# Mutations at the interface of a nanobody and endoribonuclease L-PSP

The target is endoribonuclease L-PSP from Pseudomonadota: MSQITRIGTTARWSDVVIHNGTLYVVEVPATLEADLQSQTREVLTSLTRLLEENGSGVDKIVMATIYLKEIGDIAAFNELWDAWLPAGTAPVRCCVQARLAHDDYKVEIQLTAAV

The starting binder is a nanobody of 119 residues: QVQLQESGGGLVQPGGSLRLSCAASGFTSDDAVEYWVRQAPEKGLEWVSTILVFAGVTYYKDSVKGRFTVSRDNAKNTLYLQMNSLKPEDAAQYYCARAEKVERWRTYRGQGTQVTVSS

Predicted starting complex, target first:
């Protein structure tokens, strides 16, 4: 049986879960007053750290789900997203509008990555 | 319990400079985001600048970029905002805030310090 590694675990969620060579992570912005671009930079920087600390990397992402509070922000999001990805490493991706758990979250990102 | 104490506000002339300080205590982790927001009379809170404590990376609202610098002295657990080339529109109550990853980002905010820009 493969072990499950859990990092940042609360009663309701974990920040990172690793199982069978696969890393699962979700991140939300901390600076609630900031605009979409600043929140996205914050989330992407945090995701980079979480991936690299756990034996993964941005180039090892296999699946991404992006939740935007406003789908009209997708062009601004894509500019930051495209610049963040190493060339030739884009994951399968879904980007959708959603009402998020906090009214001031403008973005939330779920990733699955190889370890 | 997390406590934040701002200082360094005051009256300056247009084009002048101020350095705000925010002393933080009662926390146990550098897995944090610290930031400045401001509030002018009859306006909502406006985000000014952020430092990602965990990464040492900084971000600024476009209107203050190039004039303001956010920084942190990790040994003193003190956040700074250096404000140069101050304009009348920068006058506001400035608050520091700290978000810590406890369950989700939990945010704490200080009492604020007043910045006034006038001749």
């Amino acid at each position: 049986m493969s072990q499950i590694t859990r990092i940042g675990t609360t009663a309701r969620w974990s920040d990172v879960v690793i199982h069978n060579g696969t890393l699962y992570v979700v991140e939300v912005p901390a600076t609630l007053e900031a605009d979409l671009q600043s929140q996205t930079r914050e989330v992407l920087t945090s995701l980079t750290r979480l991936l690299e600390e756990n034996g993964s990397g941005v180039d090892k992402i296999v699946m991404a789900t992006i939740y935007l509070k406003e789908i009209g922000d997708i062009a601004a999001f894509n500019e930051l997203w495209d610049a963040w990805l190493p060339a030739g490493t884009a994951p399968v991706r879904c980007c959708v509008q959603a009402r998020l758990a906090h009214d001031d979250y403008k973005v939330e990102i779920q990733l699955t990555a190889a370890v | 319990q997390v406590q934040l104490q701002e200082s360094g506000g005051g009256l300056v002339q247009p084009g002048g400079s101020l350095r705000l300080s925010c002393a933080a205590s009662g926390f146990t982790s550098d897995d944090a985001v610290e930031y400045w927001v401001r509030q002018a009379p009859e306006k909502g809170l406006e985000w000014v600048s952020t430092i990602l404590v965990f990464a040492g990376v900084t971000y600024y609202k476009d209107s203050v970029k190039g004039r303001f610098t956010v920084s942190r002295d990790n040994a003193k657990n003190t956040l700074y905002l250096q404000m140069n080339s101050l304009k009348p529109e920068d006058a506001a109550q400035y608050y520091c805030a700290r978000a810590e990853k406890v369950e989700r980002w939990r945010t704490y905010r200080g009492q604020g310090t007043q910045v006034t820009v006038s001749s």

Numbering runs sequentially along each chain and follows no antibody scheme. The site includes a helical face of the target, from S38 to L50, which meets binder D31 in CDR1 and L52, F54 and Y59 in CDR2. A neighboring target loop, V28 to D35, lies against binder V33, Y35 and W105 and the framework residues V37 and W47. The binder's CDR3 also reaches target T10 and W13 and an acidic strand surface bearing D15 and E27.

All structures and outcomes here are computed, and none comes from an assay. Each mutant is made from the running best, initially the starting binder, and compared with it.

## R104G and W105Y

The mutant with R to G at position 104 and W to Y at position 105, both in CDR3, is predicted to roughly keep the affinity of the running best. The tyrosine still covers target V28, P29 and A30, though without tryptophan's hydrogen bond to the V28 backbone. Glycine gives up most of arginine's contact with target W13 and V28, and binder E103 lets go of W13. The retained aromatic packing may be what matters most. Neither mutation is kept.

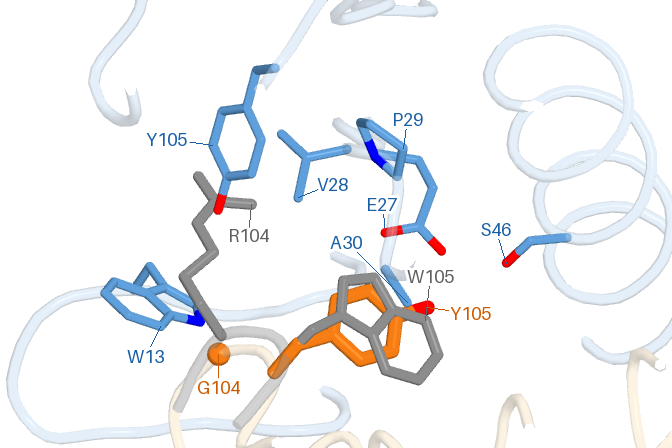
Binder R104G and W105Y near target W13, V28, P29 and A30, with old side chains gray, new ones orange and target residues blue. The close-ups each come from a single predicted structure, whose polar contacts are dashed; a bond that most other predictions lack is treated as absent in the text.

## L52H and R104I

Under L to H at position 52 (CDR2) and R to I at position 104, predicted binding is severely impaired. Binder L52 rests against target E42 and T45, and R104 against W13 and V28. The mutant cannot be placed reliably on the target, so contacts cannot show which mutation is responsible. Both are dropped.

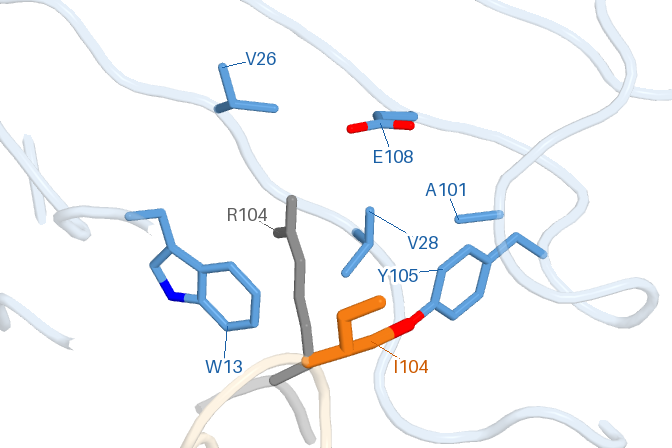
Binder R104I near target W13, V26 and V28.

## F54N

Under F to N at position 54 (CDR2), the modelled interface becomes much weaker. Phenylalanine lies across T45, S46 and R49 of the target helix, whereas the small, polar asparagine finds no lasting partner. New contacts from binder T50, V57 and Y59 do not compensate, which suggests that this face needs a broad nonpolar cover. F54 stays.

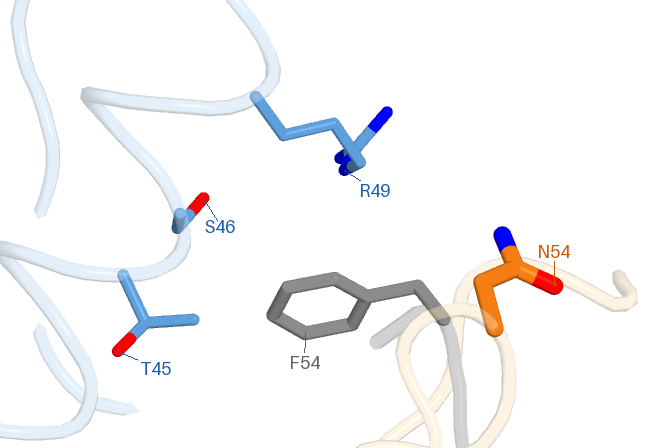
Binder F54N beside target T45, S46 and R49.

## D31Y and V102T

The predicted effect of D to Y at position 31 (CDR1) with V to T at position 102 (CDR3) is favorable. Aspartate offers only a salt bridge to target R49, while tyrosine lays its ring against R49 and L50 and hydrogen-bonds to S46. Position 102 merely grazes the target, at T10 before and D15 after. Tyrosine is the likelier contributor, though this pair does not separate them. Both enter the running best.

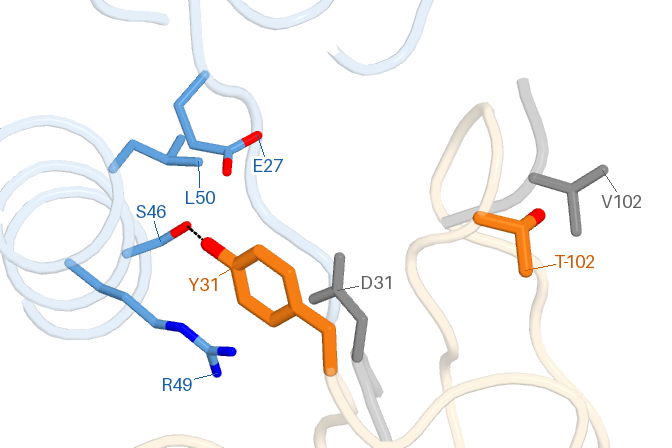
Binder D31Y and V102T with target E27, S46, R49 and L50.

## Y35L and R104K

The mutant with Y to L at position 35 (CDR1) and R to K at position 104 is expected to lose much of its affinity. Binder Y35 contacts target T31 and hydrogen-bonds to E33, which a leucine side chain cannot do, and R104 leans on target W13. No dependable complex emerges for the mutant, so the cause remains uncertain. It is set aside.

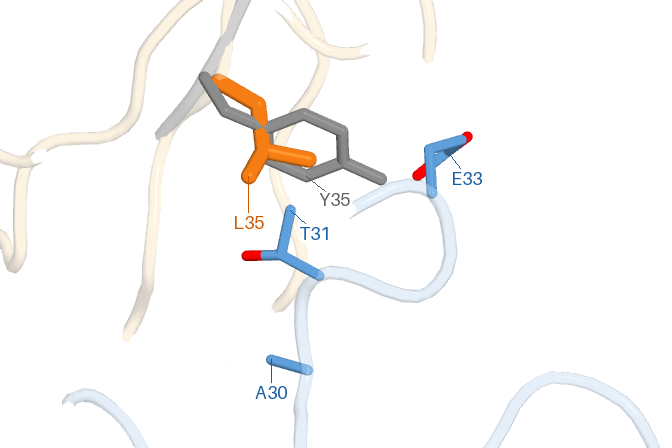
Binder Y35L, overlaid on the earlier design's pose, near target A30, T31 and E33.

## Y31Q and R104L

Computed binding under Y to Q at position 31 and R to L at position 104 is impaired. Glutamine only brushes the target, giving up the hydrogen bond to S46 and the packing against R49 and L50. Leucine keeps the contact with target W13, although binder W105 slips off target V28. The missing tyrosine ring is a plausible cause, and the running best stands.

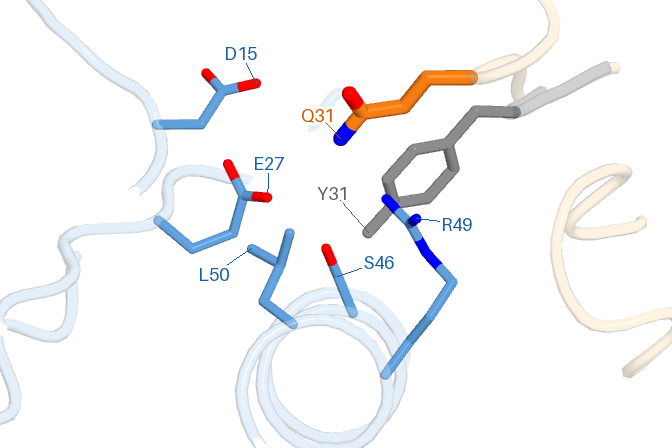
Binder Y31Q among target D15, E27, S46, R49 and L50.

## Y35G and E103F

Under Y to G at position 35 and E to F at position 103 (CDR3), the interface is predicted to become far weaker. Glycine removes the side chain that meets target T31 and E33. Phenylalanine replaces a glutamate that touches target T10 and has a backbone hydrogen bond with W13. The mutant's placement is too uncertain to assign blame, and it is not kept.

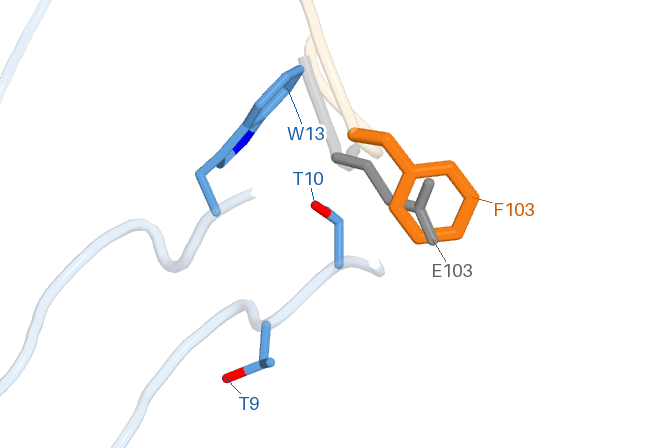
Binder E103F near target T9, T10 and W13.

## A55G and E103D

The computed effect of A to G at position 55 (CDR2) with E to D at position 103 is strongly detrimental. Glycine loses a light touch on target T45. The shorter aspartate still reaches target T10, but the backbone hydrogen bond with W13 disappears. These small changes explain so large a loss poorly, though glycine may also loosen CDR2. Both are dropped.

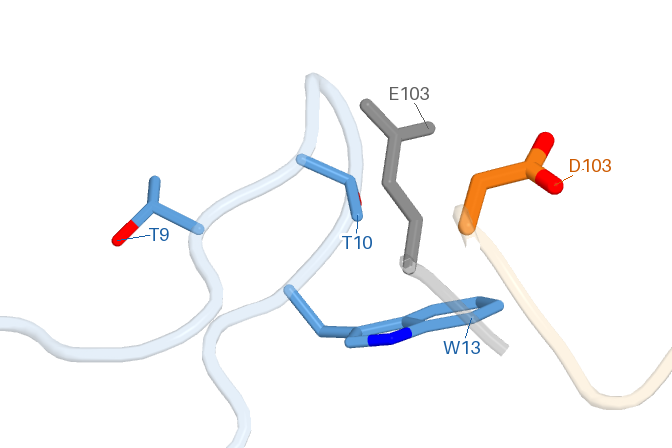
Binder E103D near target T9, T10 and W13.

## K101R

The mutant with K to R at position 101 (CDR3) is predicted to gain affinity. Lysine pairs with target E27, whereas arginine forms salt bridges with both D15 and E27, probably because its longer reach and broad guanidinium group span the acidic patch. Elsewhere, binder F54 gains a backbone hydrogen bond with target R49, and binder E103 loses its bond with W13. R101 joins the running best.

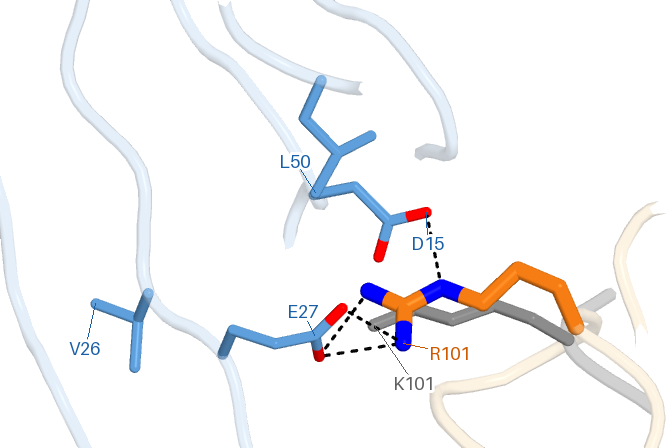
Binder K101R with target D15, V26, E27 and L50.

## A55L

Under A to L at position 55, modelled binding is greatly impaired. Leucine, like alanine, only skims target T45, but binder F54 loses its packing against T45 and S46, and binder Y31 leaves target L50. The added bulk appears to unseat these aromatic rings while contributing little itself. A55 stays.

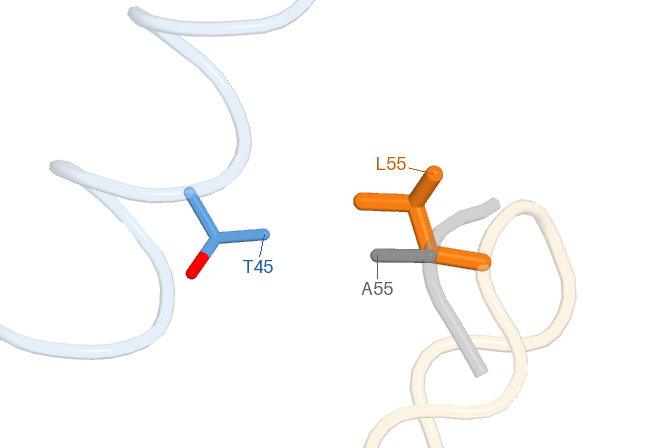
Binder A55L beside target T45.

## S29F and V57S

Under S to F at position 29 (CDR1) and V to S at position 57 (CDR2), the predicted interface becomes stronger. Neither position holds a stable contact with the target before or after. Binder Y31 gains a hydrogen bond to the backbone of target S46, while binder Y35, F54 and Y59 give up contacts with E33, R49 and T45, respectively. The contacts do not explain the gain, which may reflect loop shape. Both mutations are carried forward.

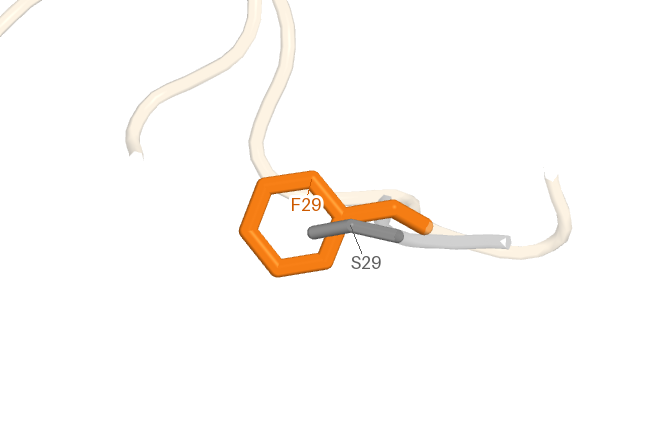
Binder S29F, with no target residue close enough to be drawn.

## W105R

The expected effect of W to R at position 105 on binding is highly detrimental. Tryptophan covers target V28 and A30 and hydrogen-bonds to the V28 backbone. Arginine turns instead to target W13 and forms salt bridges with D15 and E27. Binder R101 already serves those acids, so the extra charge probably cannot repay leaving the loop uncovered. W105 stays.

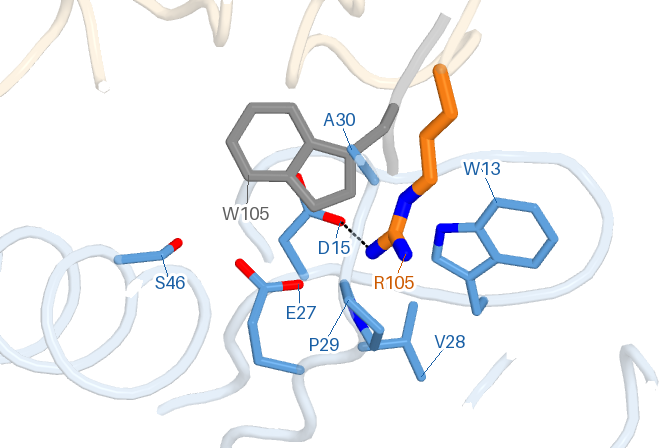
Binder W105R with target W13, D15, E27, V28 and A30.

## Y31D and R104I

The mutant with Y to D at position 31 and R to I at position 104 is predicted to lose a great deal of affinity. Aspartate trades tyrosine's hold on target S46, R49 and L50 for a salt bridge to R49. Binder D30, which pairs with R49 in the running best, loses that bridge, so one acid seems merely to replace another. Isoleucine keeps contact with target W13 but not V28. Neither is kept.

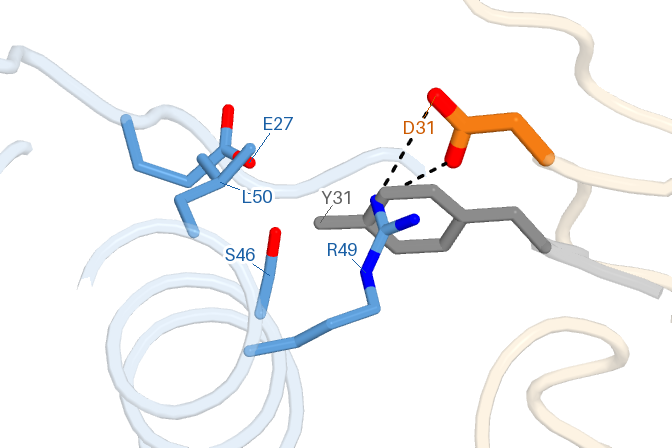
Binder Y31D with target E27, S46, R49 and L50.

## Y31D and R101K

Predicted binding under Y to D at position 31 and R to K at position 101 is sharply impaired. Aspartate again takes target R49 from binder D30 and leaves S46 and L50, while lysine holds target E27 but not D15. Weakening the grip on both the helix and the acidic patch likely accounts for the loss. The running best stands.

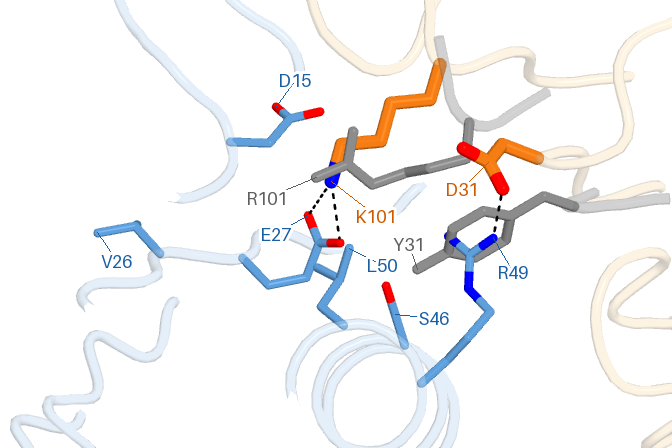
Binder R101K and Y31D with target D15, E27, S46, R49 and L50.

## V33T and R104M

Under V to T at position 33 (CDR1) and R to M at position 104, the computed interface becomes much weaker. Threonine exchanges valine's nonpolar contact with target A30 for a hydrogen bond to E42. Methionine retains target W13 but loses V28. Both withdraw packing from the same target loop, a possible reason for the result, and both are dropped.

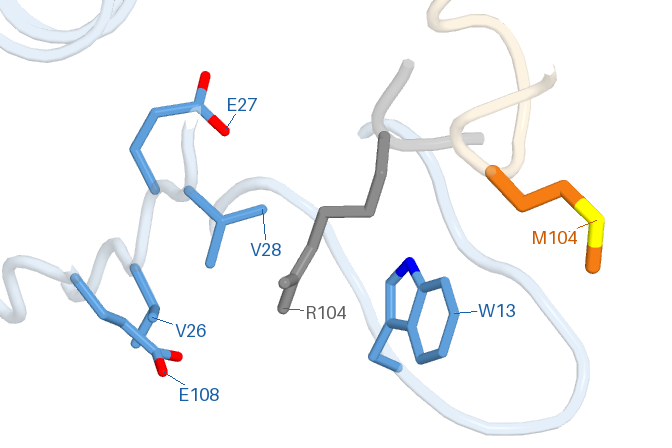
Binder R104M near target W13, V26, E27 and V28.

## Y31D and R104L

The modelled effect of Y to D at position 31 with R to L at position 104 is detrimental. Aspartate again reduces tyrosine's contacts to a salt bridge with target R49, and leucine touches target W13 without V28. The loss is smaller than with isoleucine at 104, a difference the contacts do not explain. The mutant is set aside.

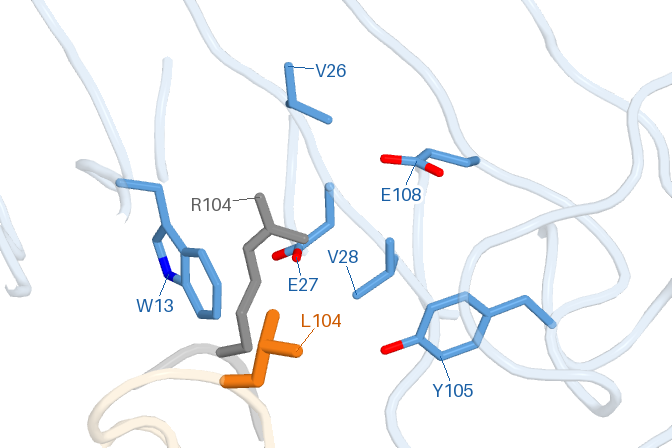
Binder R104L near target W13, V26, E27 and V28.

## V33H and Y59E

The mutant with V to H at position 33 and Y to E at position 59 (CDR2) is expected to lose affinity heavily. Position 33 shifts from target A30 to E42. Glutamate keeps tyrosine's contact with target R41 and adds a salt bridge, but binder F54 comes away from T45 and S46. Lost packing may again outweigh a new charge pair. Neither mutation is kept.

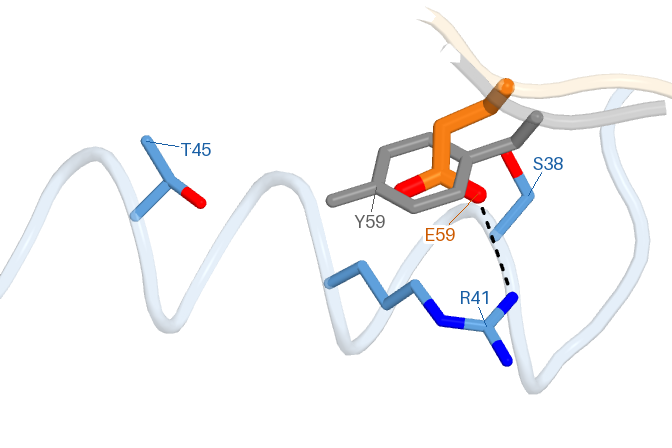
Binder Y59E beside target S38, R41 and T45.

## Y31E

Under Y to E at position 31, predicted binding is impaired. Glutamate lies along target R49 and pairs with its charge, but it misses S46 and L50, and binder D30 loses its own bridge. This single mutation suggests that a hydrogen-bonding ring suits the spot better than a complementary charge. Y31 stays.

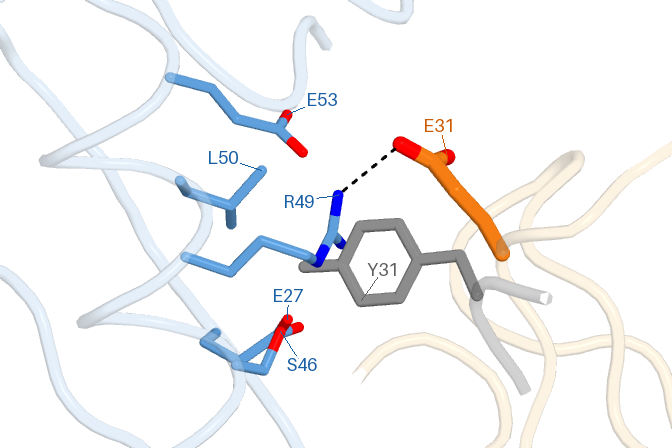
Binder Y31E with target S46, R49, L50 and E53.

## Y31D and A55S

Under Y to D at position 31 and A to S at position 55, the modelled interface becomes weaker. Serine, like alanine, hardly meets target T45. Aspartate pairs with target R49 at the expense of binder D30 and gives up S46 and L50, which is the likelier cause. The running best is unchanged.

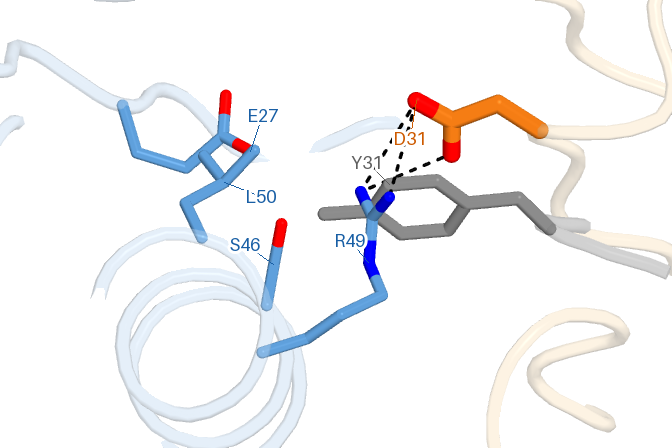
Binder Y31D beside target E27, S46, R49 and L50.

## The final design and what the target wants

The overall best design is: QVQLQESGGGLVQPGGSLRLSCAASGFTFDYAVEYWVRQAPEKGLEWVSTILVFAGSTYYKDSVKGRFTVSRDNAKNTLYLQMNSLKPEDAAQYYCARAERTERWRTYRGQGTQVTVSS

It differs from the start by F29, Y31, S57, R101 and T102. It is predicted to bind far better, through a confidently modelled interface.

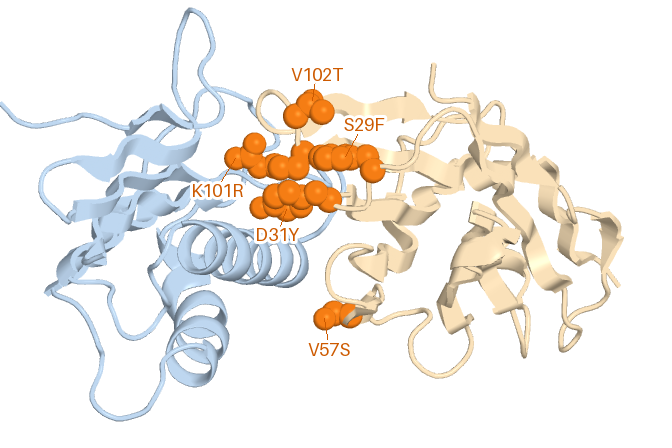
The whole final complex, with the target pale blue, the binder pale orange and side chains that differ from the start as orange spheres.

On the target helix, the predictions favor aromatic side chains: tyrosine at binder position 31, bonded to S46 and lying against R49 and L50, and phenylalanine at 54 over T45 and S46. At the target's acidic D15 and E27, they favor arginine at 101 over lysine. Against target V28 and A30 they favor a ring at 105, either tryptophan or, in one paired mutant, tyrosine.

Binder V33, Y35, L52, Y59 and E103 seem worth retaining, although each is mutated only alongside another residue. The case for R104 is less clear, since one mutant tolerates glycine there. The framework contacts from V37, W47 and R109, all of which reach target E33, are untested.

The predictions disfavor leucine's bulk at 55, an acid at 31 that competes with binder D30, and trading a well-seated aromatic ring for a salt bridge.